Antibody Fv designs against a PIN domain nuclease

The site on this PIN domain nuclease, from an Acidobacteriota bacterium, posed a mixed chemical problem. Its helices and loops set acidic side chains and exposed backbone beside nonpolar patches, so an antibody had to cover the hydrocarbon without stranding polar groups that water had previously satisfied. All structures and binding outcomes described here were computed, and none was measured.

Target sequence: MRFLVDTSVLLWSTAEEHKLNPRAKELLSSQSSELFLSAASAWEIAIKYALGILKLHASPELYIPEVLSAMDIHALGISLVHAIDAGKLPQHHRDPFDRMLVAQANTEQMVLLTADRIFEKYRVEQVFCGK

Starting Fv: VH: EVQLVQSGPELKKPGASVKVSCKASGYSITLKGMNWVRQAPGQGLEWMGWIRKSNSAPTYADDFKGRFVFSLDTSVSTAYLQISSLKAEDTAVYYCERALFGDNWGQGTLVTVSS VL: DIQVTQSPSSLSASVGDRVTITCITSTDYKVSVNWYQQKPGKVPKLLISGTDNLRPGVPSRFSGSGSGTDFTLTISSLQPEDVATYYCLQYGLYPRTFGQGTKVEIK

Here is the predicted structure of the unmutated complex.
């Protein structure tokens, strides 16, 4: 099964594991799971770190590759198709990173692992990873 | 709270084998994994390698490829270090340490190899 | 493999002195350093992660800095409880590599 991990689920897995439900922990650690992180999530992390909003164990250029390597997560680039499709999505909220994840999950036929119930407003296969 | 509890000290003869256990609680060893660190008496710390998934190949530092084998038993949340064909220079304290930005250490397991 | 050279191997200083410990890595590509304190008979304790991130509960007299290949741990005012061996750990590439350690004593 191919999963796209949202930003919060990634951050929780490294720093706040207690916030993940048992299903999320199972999917993130299973050998049958093929995990992906979007460049959009990497960009979001970098922005929040530069603004001082996000605290990490290391700067994003070290944190992100370490997490990807350690957790066997594949990087997913943003294609023109992803960007165009993200722009066509309804604006149920103002977060462009979330719309990009929806577009990528649909185009790449991935299941979104998310801690945010706002994704229920979108047509995307998803698993809720929070409490 | 993360806790790592290691098995007790071992006294072995050269050529024997030893298996050190490290039981984890408070975090998932399949999610974040486990580092192993060696410290010979009076010496510095040596990073031996790490393991995350029971079916994934562990990563070993060059000096620890061969006689040193990491494994996991996820059903009891326990990591293992097995050392075969023990040599006197294997005498050391062996630590498990939570991987991926970890600052949790087991208490250490002294393995003594003497004739 | 990444080589890490830690210096000095030992030092002796007075209470209140500024103490500096250095690690030099063999590459500047995607490398950072963690700093650990180990008191005799105790397990190591993480002081600084990712070059300059002071861990919760660590006294503010400890600081880390560095970029490229040069990384520094500074104790701005040495205290008696800081007697320990300090290790840097190369972090960011596999395999990880510890420095040889620096023994800090009060004279």
């Amino acid at each position: 099964m191919r999963f796209l991990v949202d930003t919060s689920v990634l951050l929780w897995s490294t720093a706040e594991e207690h916030k993940l439900n048992p299903r999320a922990k199972e999917l993130l650690s299973s050998q049958s799971s093929e995990l992906f992180l979007s460049a959009a999530s990497a960009w979001e992390i970098a922005i929040k770190y530069a603004l001082g909003i996000l605290k990490l164990h290391a700067s994003p250029e070290l944190y992100i590759p370490e997490v990807l390597s350690a957790m066997d997560i594949h990087a997913l680039g943003i294609s023109l198709v992803h960007a165009i499709d993200a722009g066509k999505l309804p604006q149920h909220h103002r977060d462009p990173f979330d719309r990009m994840l929806v577009a990528q999950a649909n185009t790449e036929q991935m299941v979104l692992l998310t801690a945010d119930r706002i994704f229920e407003k979108y047509r995307v296969e998803q698993v809720f990873c929070g409490k | 709270e993360v806790q790592l509890v290691q098995s007790g000290p071992e006294l072995k003869k050269p050529g024997a084998s030893v298996k050190v256990s490290c039981k984890a609680s408070g975090y998932s060893i399949t999610l974040k994994g486990m580092n192993w660190v060696r410290q010979a008496p009076g010496q510095g710390l040596e990073w031996m390698g790490w393991i995350r998934k029971s079916n994934s190949a562990p990563t070993y530092a060059d000096d620890f490829k061969g006689r040193f084998v990491f494994s996991l038993d996820t059903s009891v949340s326990t990591a293992y270090l097995q050392i075969s064909s023990l040599k006197a220079e294997d005498t050391a304290v062996y630590y498990c340490e939570r991987a991926l930005f970890g600052d949790n250490w087991g208490q250490g397991t002294l393995v003594t190899v003497s004739s | 493999d990444i080589q890490v050279t830690q210096s000095p191997s030992s030092l002796s200083a007075s209470v209140g002195d500024r103490v500096t410990i250095t690690c030099i890595t063999s590459t500047d590509y995607k490398v950072s350093v963690n700093w650990y304190q180990q008191k005799p008979g105790k397990v190591p304790k993480l002081l600084i992660s990712g070059t300059d991130n002071l861990r919760p509960g660590v006294p503010s007299r400890f600081s880390g800095s560095g970029s490229g290949t040069d990384f520094t741990l500074t104790i701005s005012s040495l205290q008696p409880e800081d007697v320990a061996t300090y290790y840097c750990l190369q972090y960011g590439l596999y395999p990880r590599t510890f420095g040889q350690g620096t023994k800090v004593e009060i004279k």

Numbering is sequential along each chain rather than by an antibody scheme, and antibody residues are always marked heavy or light. In the starting model, heavy L100 and heavy F101 of CDR-H3 lay against the target helix carrying E66 and V67. Heavy K32 paired with target E17, heavy R52 and heavy K53 with target D72, and light R96 with target E66, while residues in and beside CDR-L2 gathered around target H57. Each design made one substitution in the best design so far.

Design 1. By the model's reckoning, the heavy T30G variant was a stronger binder than the starting Fv. The threonine, in CDR-H1, had hydrogen-bonded to target S29, which the glycine only grazed. Elsewhere, heavy W50 gained packing on target S69 and heavy K53 bonded to the backbone of target L28, while light G50 lost its backbone bond with target H57. Glycine allows backbone shapes that a branched side chain resists, so it may have let the neighbouring loops settle more favourably. The substitution was carried forward.

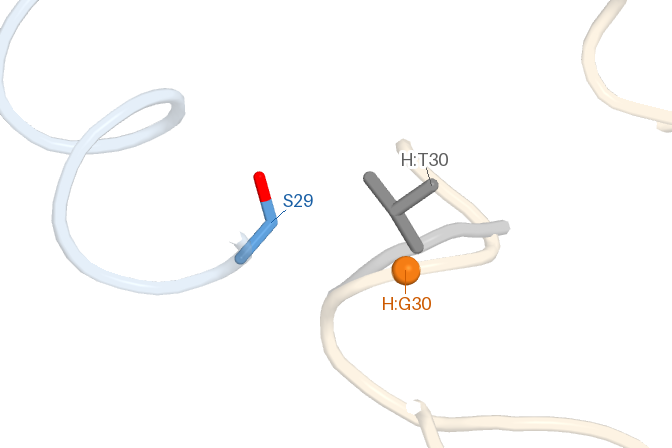
Heavy T30G beside target S29, with the old side chain gray, the new one orange and target residues blue, as in the other close-ups. These views use one predicted model apiece and draw its polar contacts as dashes; a bond that most other predictions lack is treated as absent in the text.

Design 2. The short version for heavy D103S: likely no change in binding. This CDR-H3 aspartate had only brushed target H57, and the serine made no consistent contact with the target. Removing a negative charge might have been expected to help against an acidic site, but the position was apparently too peripheral to matter. The aspartate was retained.

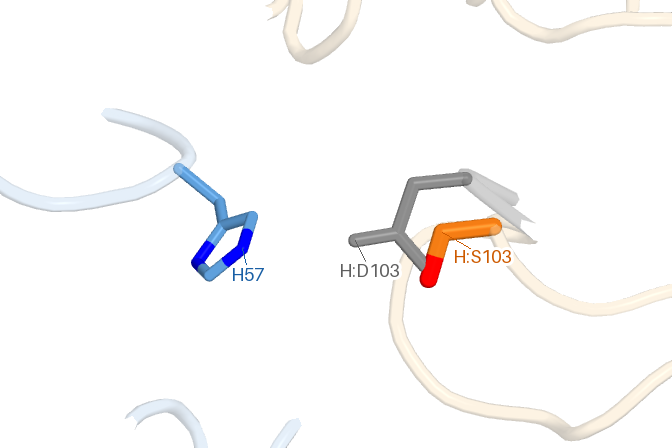
Heavy D103S, shown with target H57.

Design 3. The complex formed with heavy K32R was likely no different in strength from that of the best design so far. In CDR-H1, the lysine had made a salt bridge with target E17 and a hydrogen bond to the backbone of target S13. The arginine instead packed on target T14 and bonded to its backbone, and heavy K53 lost its bond to target L28. One set of polar contacts seemed to have been traded for another of similar worth, and the lysine stayed.

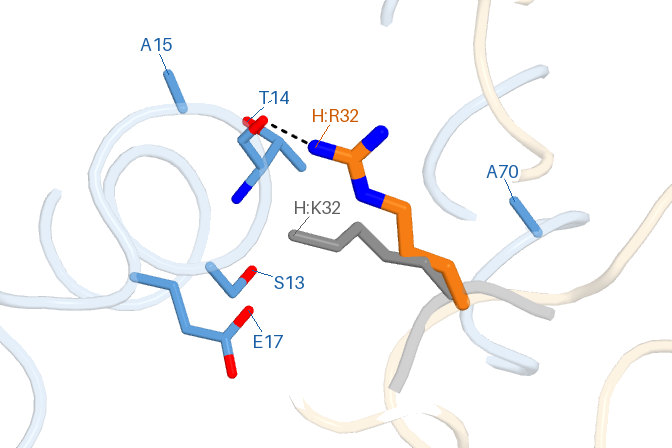
Heavy K32R, shown with target S13, T14, A15, E17 and A70.

Design 4. Versus the best design so far, the heavy F101S variant was probably the weaker binder. The CDR-H3 phenylalanine had packed on target H57 and Y63, whereas the serine found no lasting partner, and neighbouring heavy L100 lost its packing on target V67. New contacts from light G50 and light Y91 to target H57 evidently did not compensate. A small polar side chain presumably left uncovered the surface that the ring had buried. The phenylalanine was kept.

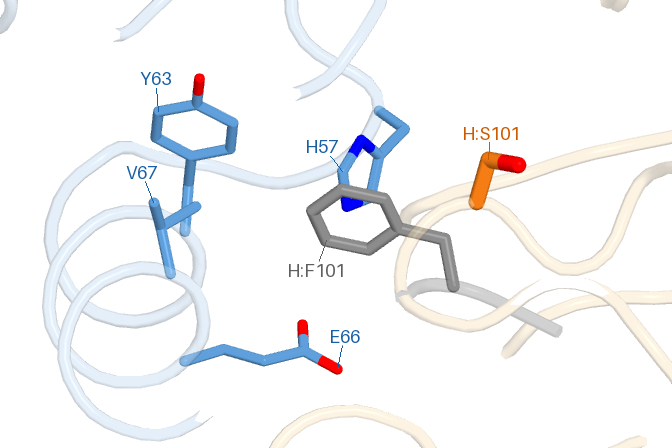
Heavy F101S, shown with target H57, Y63, E66 and V67.

Design 5. Heavy K53M was a predicted loss for binding. The CDR-H2 lysine had hydrogen-bonded to the backbone of target L28 and M71 and rested against target D72, while the methionine merely skimmed target S29 and Q31. Methionine has roughly the reach of lysine but no charge and no side-chain donor. The result suggested that this spot needed a group able to serve backbone carbonyls near an acid, and the substitution was dropped.

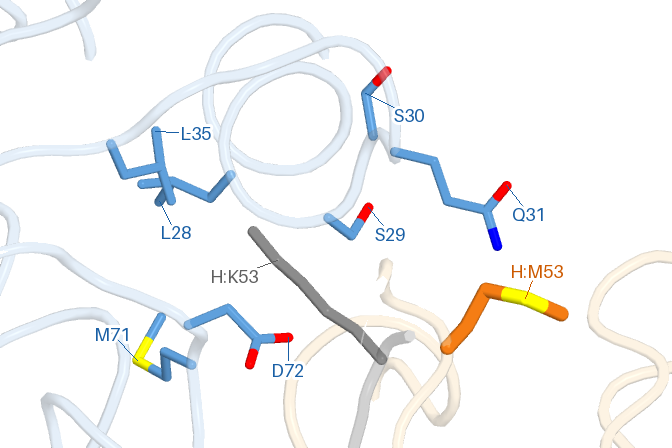
Heavy K53M, shown with target L28, S29, S30, Q31, L35, M71 and D72.

Design 6. The model rated the heavy R52Q variant a weaker binder than the best design so far. Like the arginine it replaced in CDR-H2, the glutamine bonded to the backbone of target S69 and packed on target A70, and it added packing on target D72. The contacts therefore did not explain the decline. Loss of a positive charge near target D72 was one plausible cause, and the arginine remained.

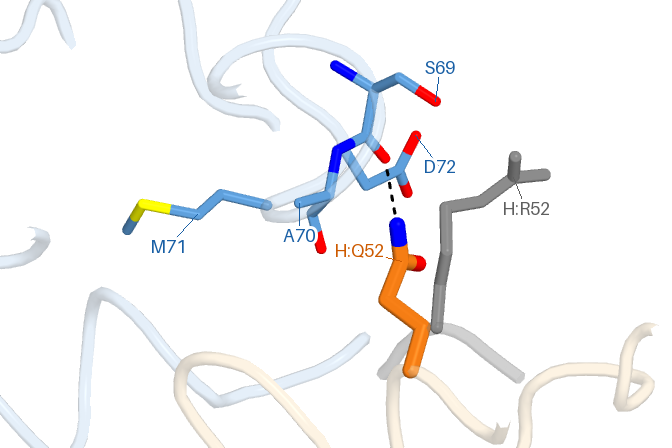
Heavy R52Q, shown with target S69, A70, M71 and D72.

Design 7. For light N53D, the short version was likely worse binding. The CDR-L2 asparagine had hydrogen-bonded to the backbone of target H57, but the aspartate sat only loosely by target K55, L56 and H57. Light R55 also lost its packing on that histidine. The two side chains are nearly the same shape, yet a charged aspartate cannot donate a hydrogen bond, which pointed to the amide NH2 as the useful part. The asparagine was retained.

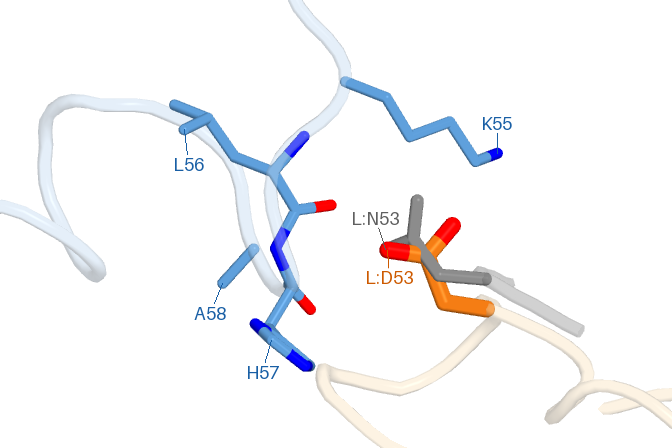
Light N53D, shown with target K55, L56, H57 and A58.

Design 8. With heavy F101W, the complex was likely tighter than with the best design so far. The tryptophan preserved the phenylalanine's packing on target H57 and Y63 and extended it to target E66. Heavy R98 gained a salt bridge with target E17 and heavy L100 reached target M71, although some contacts lapsed, including that of heavy S28 with target E17. Taken with the serine result, this suggested that the position rewarded a broad aromatic surface. The tryptophan joined heavy T30G in the best design so far.

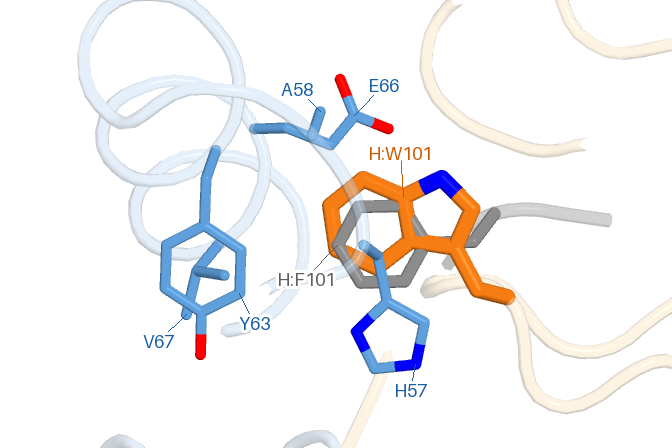
Heavy F101W, shown with target H57, A58, Y63, E66 and V67.

Design 9. Set against the best design so far, the heavy K53R variant was probably the stronger binder. In the model containing the new tryptophan, the lysine had made only glancing contacts. The arginine packed on target S29, L35 and D72 and hydrogen-bonded to the backbone of target S30, S33, M71 and D72, while its own backbone bonded to target Q31. Next door, heavy S54 switched its bonding from target Q31 to D72. A flat guanidinium group donates in several directions at once, which probably suited this cluster of carbonyls better than lysine's single amine. The arginine was carried forward.

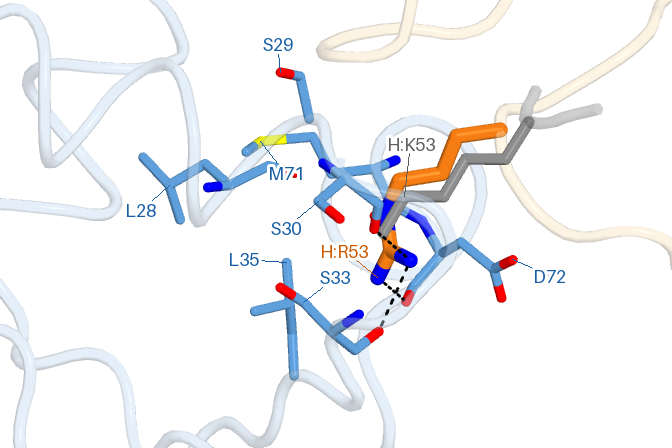
Heavy K53R, shown with target L28, S29, S30, S33, L35, M71 and D72.

Design 10. Heavy R53Y was a loss for binding in the prediction. The tyrosine kept the main-chain bond to target Q31 and packed on that residue, but the arginine's network of bonds to the target backbone disappeared. Heavy K32 also lost its salt bridge with target E17, and heavy G33 its backbone bond with target A70. As with methionine, a bulky neutral side chain seemed a poor stand-in for a charged donor. The arginine stayed.

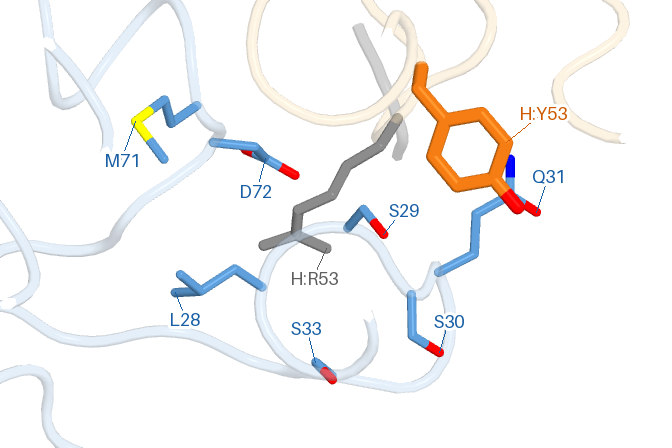
Heavy R53Y, shown with target L28, S29, S30, Q31, S33, M71 and D72.

Design 11. By the model's estimate, the heavy R52Y variant was a far weaker binder than the best design so far. The arginine had bonded to the backbone of target S69, but the tyrosine variant could not be placed on the target with confidence, so its contacts were unknown. Both replacements tried here removed the positive charge, and the rigid ring may also have been hard to accommodate. The substitution was discarded.

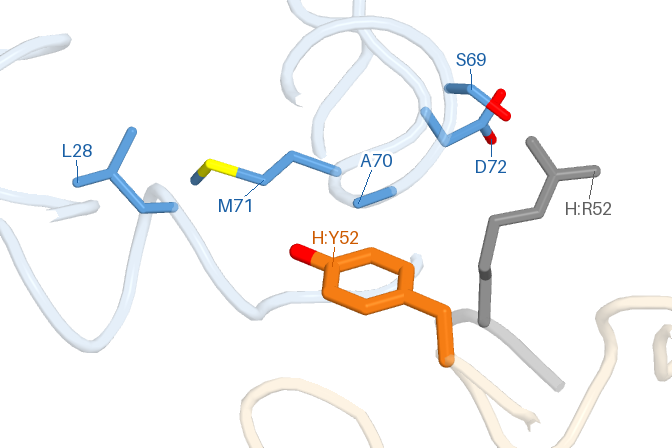
Heavy R52Y, shown with target L28, S69, A70, M71 and D72.

Design 12. In short, heavy S54Q likely meant worse binding. The CDR-H2 serine had bonded to target D72 through both its hydroxyl and its backbone, whereas the glutamine made only a backbone bond to target Q31. Heavy S28 picked up bonds to target E17, but heavy K32, G33 and W50 lost contacts with target T14, A70 and S69, respectively. The longer side chain may have been unable to hold the same close geometry with the carboxylate, shifting the wider fit. The serine was kept.

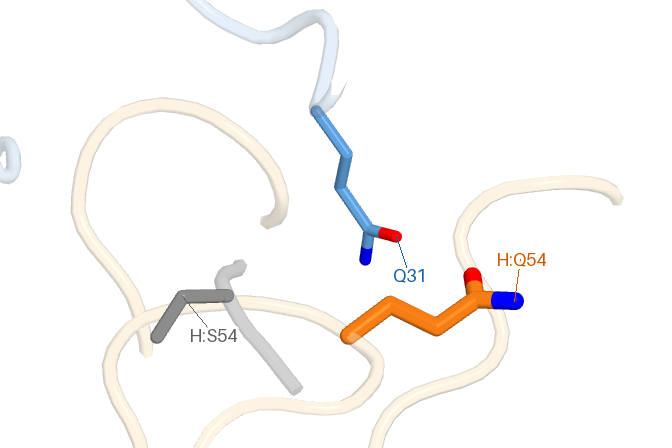
Heavy S54Q, shown with target Q31 and with the old binder laid onto the new pose.

Design 13. The complex bearing heavy L100K was likely far looser than that of the best design so far. The CDR-H3 leucine had packed on target E66, V67, A70 and M71, a largely nonpolar stretch of helix. No reliable bound arrangement emerged for the lysine variant. Despite the acids nearby, burying a charge on this patch probably cost more in lost hydration than it could recover. The leucine remained.

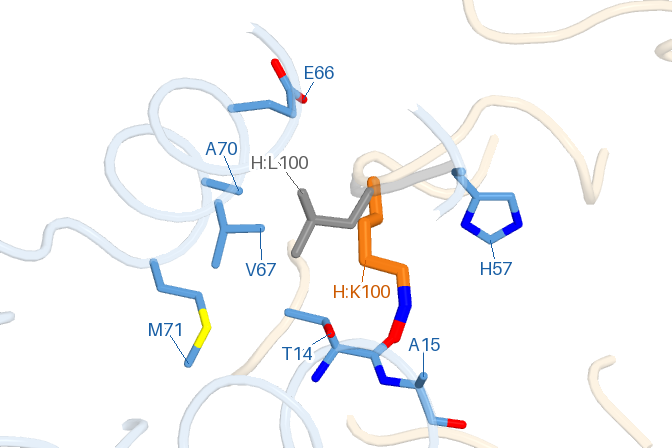
Heavy L100K, shown with target T14, A15, H57, E66, V67, A70 and M71.

Design 14. Compared with the best design so far, the light Y94F variant was probably an equally good binder. This CDR-L3 tyrosine had bonded to target E66 in the starting model, but by this stage it lay only lightly against target E66 and S69. The phenylalanine just grazed target S69. The hydroxyl seemed to contribute little in this setting, and with nothing gained, the tyrosine stayed.

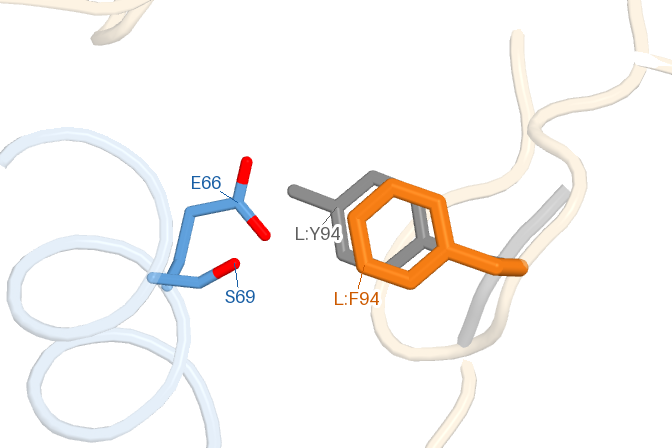
Light Y94F, shown with target E66 and S69.

Design 15. Heavy L100D was a computed loss for binding. The aspartate gave up the leucine's packing on target E66, V67, A70 and M71 and put its negative charge close to target E17. Heavy K32 also lost its bond to the backbone of target T14. Repulsion may have contributed, but since charges of both signs had fared badly here, loss of nonpolar packing was the likelier common cause. The leucine was again retained.

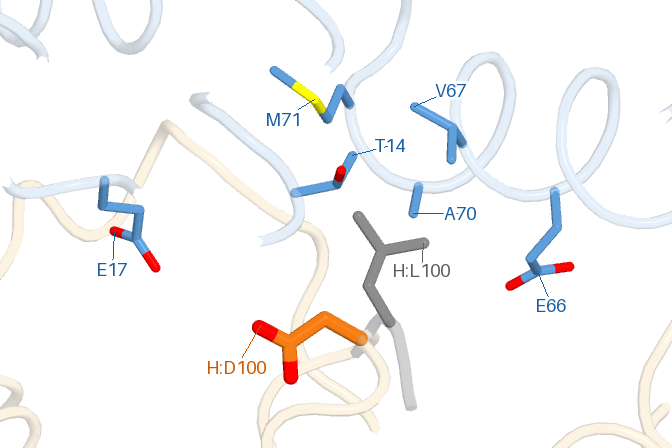
Heavy L100D, shown with target T14, E17, E66, V67, A70 and M71.

Design 16. As the model had it, the light G50F variant was a stronger binder than the best design so far. The CDR-L2 glycine had offered only a backbone bond with target H57. The phenylalanine exchanged this for packing on target H57, A58, L62 and E66. Light Y91 gained a hydrogen bond and packing with target E66, while light S49 lost its bond to the backbone of target H57. The ring appeared to fill space between the target's loop and helix that glycine had left empty, and it was kept.

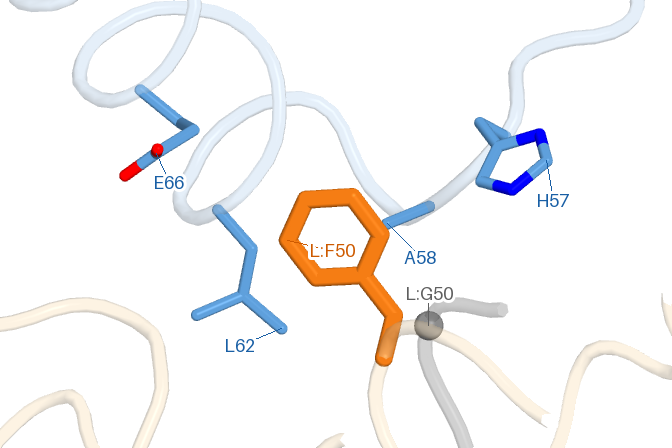
Light G50F, shown with target H57, A58, L62 and E66.

The best design overall combined heavy T30G + heavy K53R + heavy F101W + light G50F. It was predicted to bind far better than the starting Fv, and its interface was modelled with confidence.

Final Fv: VH: EVQLVQSGPELKKPGASVKVSCKASGYSIGLKGMNWVRQAPGQGLEWMGWIRRSNSAPTYADDFKGRFVFSLDTSVSTAYLQISSLKAEDTAVYYCERALWGDNWGQGTLVTVSS VL: DIQVTQSPSSLSASVGDRVTITCITSTDYKVSVNWYQQKPGKVPKLLISFTDNLRPGVPSRFSGSGSGTDFTLTISSLQPEDVATYYCLQYGLYPRTFGQGTKVEIK

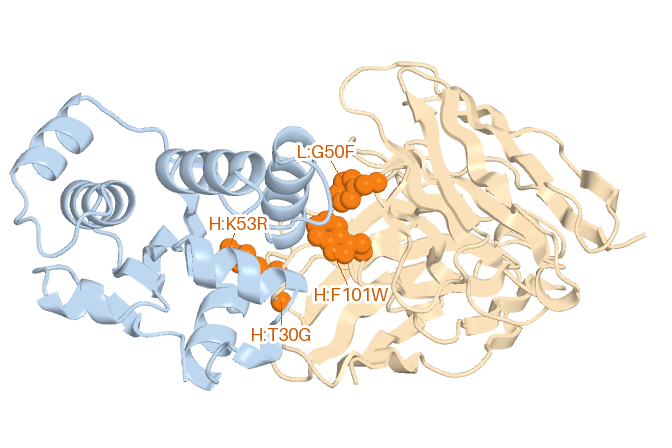
The whole final complex, with the target pale blue, the binder pale orange and the side chains that differ from the start as orange spheres.

The predictions favoured a nonpolar core flanked by hydrogen-bond donors. The core needed leucine at heavy 100 over target V67 and A70, a large aromatic at heavy 101 against target H57 and Y63, and phenylalanine at light 50 reaching target A58 and L62. On one flank, arginine at heavy 53 served the backbone around target S30, S33, M71 and D72, with arginine at heavy 52 near target S69 and D72. Serine was preferred to glutamine at heavy 54, though its bonds to the target were absent from the final model, and glycine was preferred to threonine at heavy 30. On the other flank, light N53 supplied a donor to the backbone of target H57. Heavy R98 and light R96 paired with target E17 and E66 in the final model, but neither was varied.

The substitutions to avoid, on these predictions, were a charge of either sign at heavy 100, a small polar residue at heavy 101, neutral replacements at heavy 52 or 53, and an acid at light 53. Heavy 32, heavy 103 and light 94 each tolerated the one alternative tried, with no predicted gain.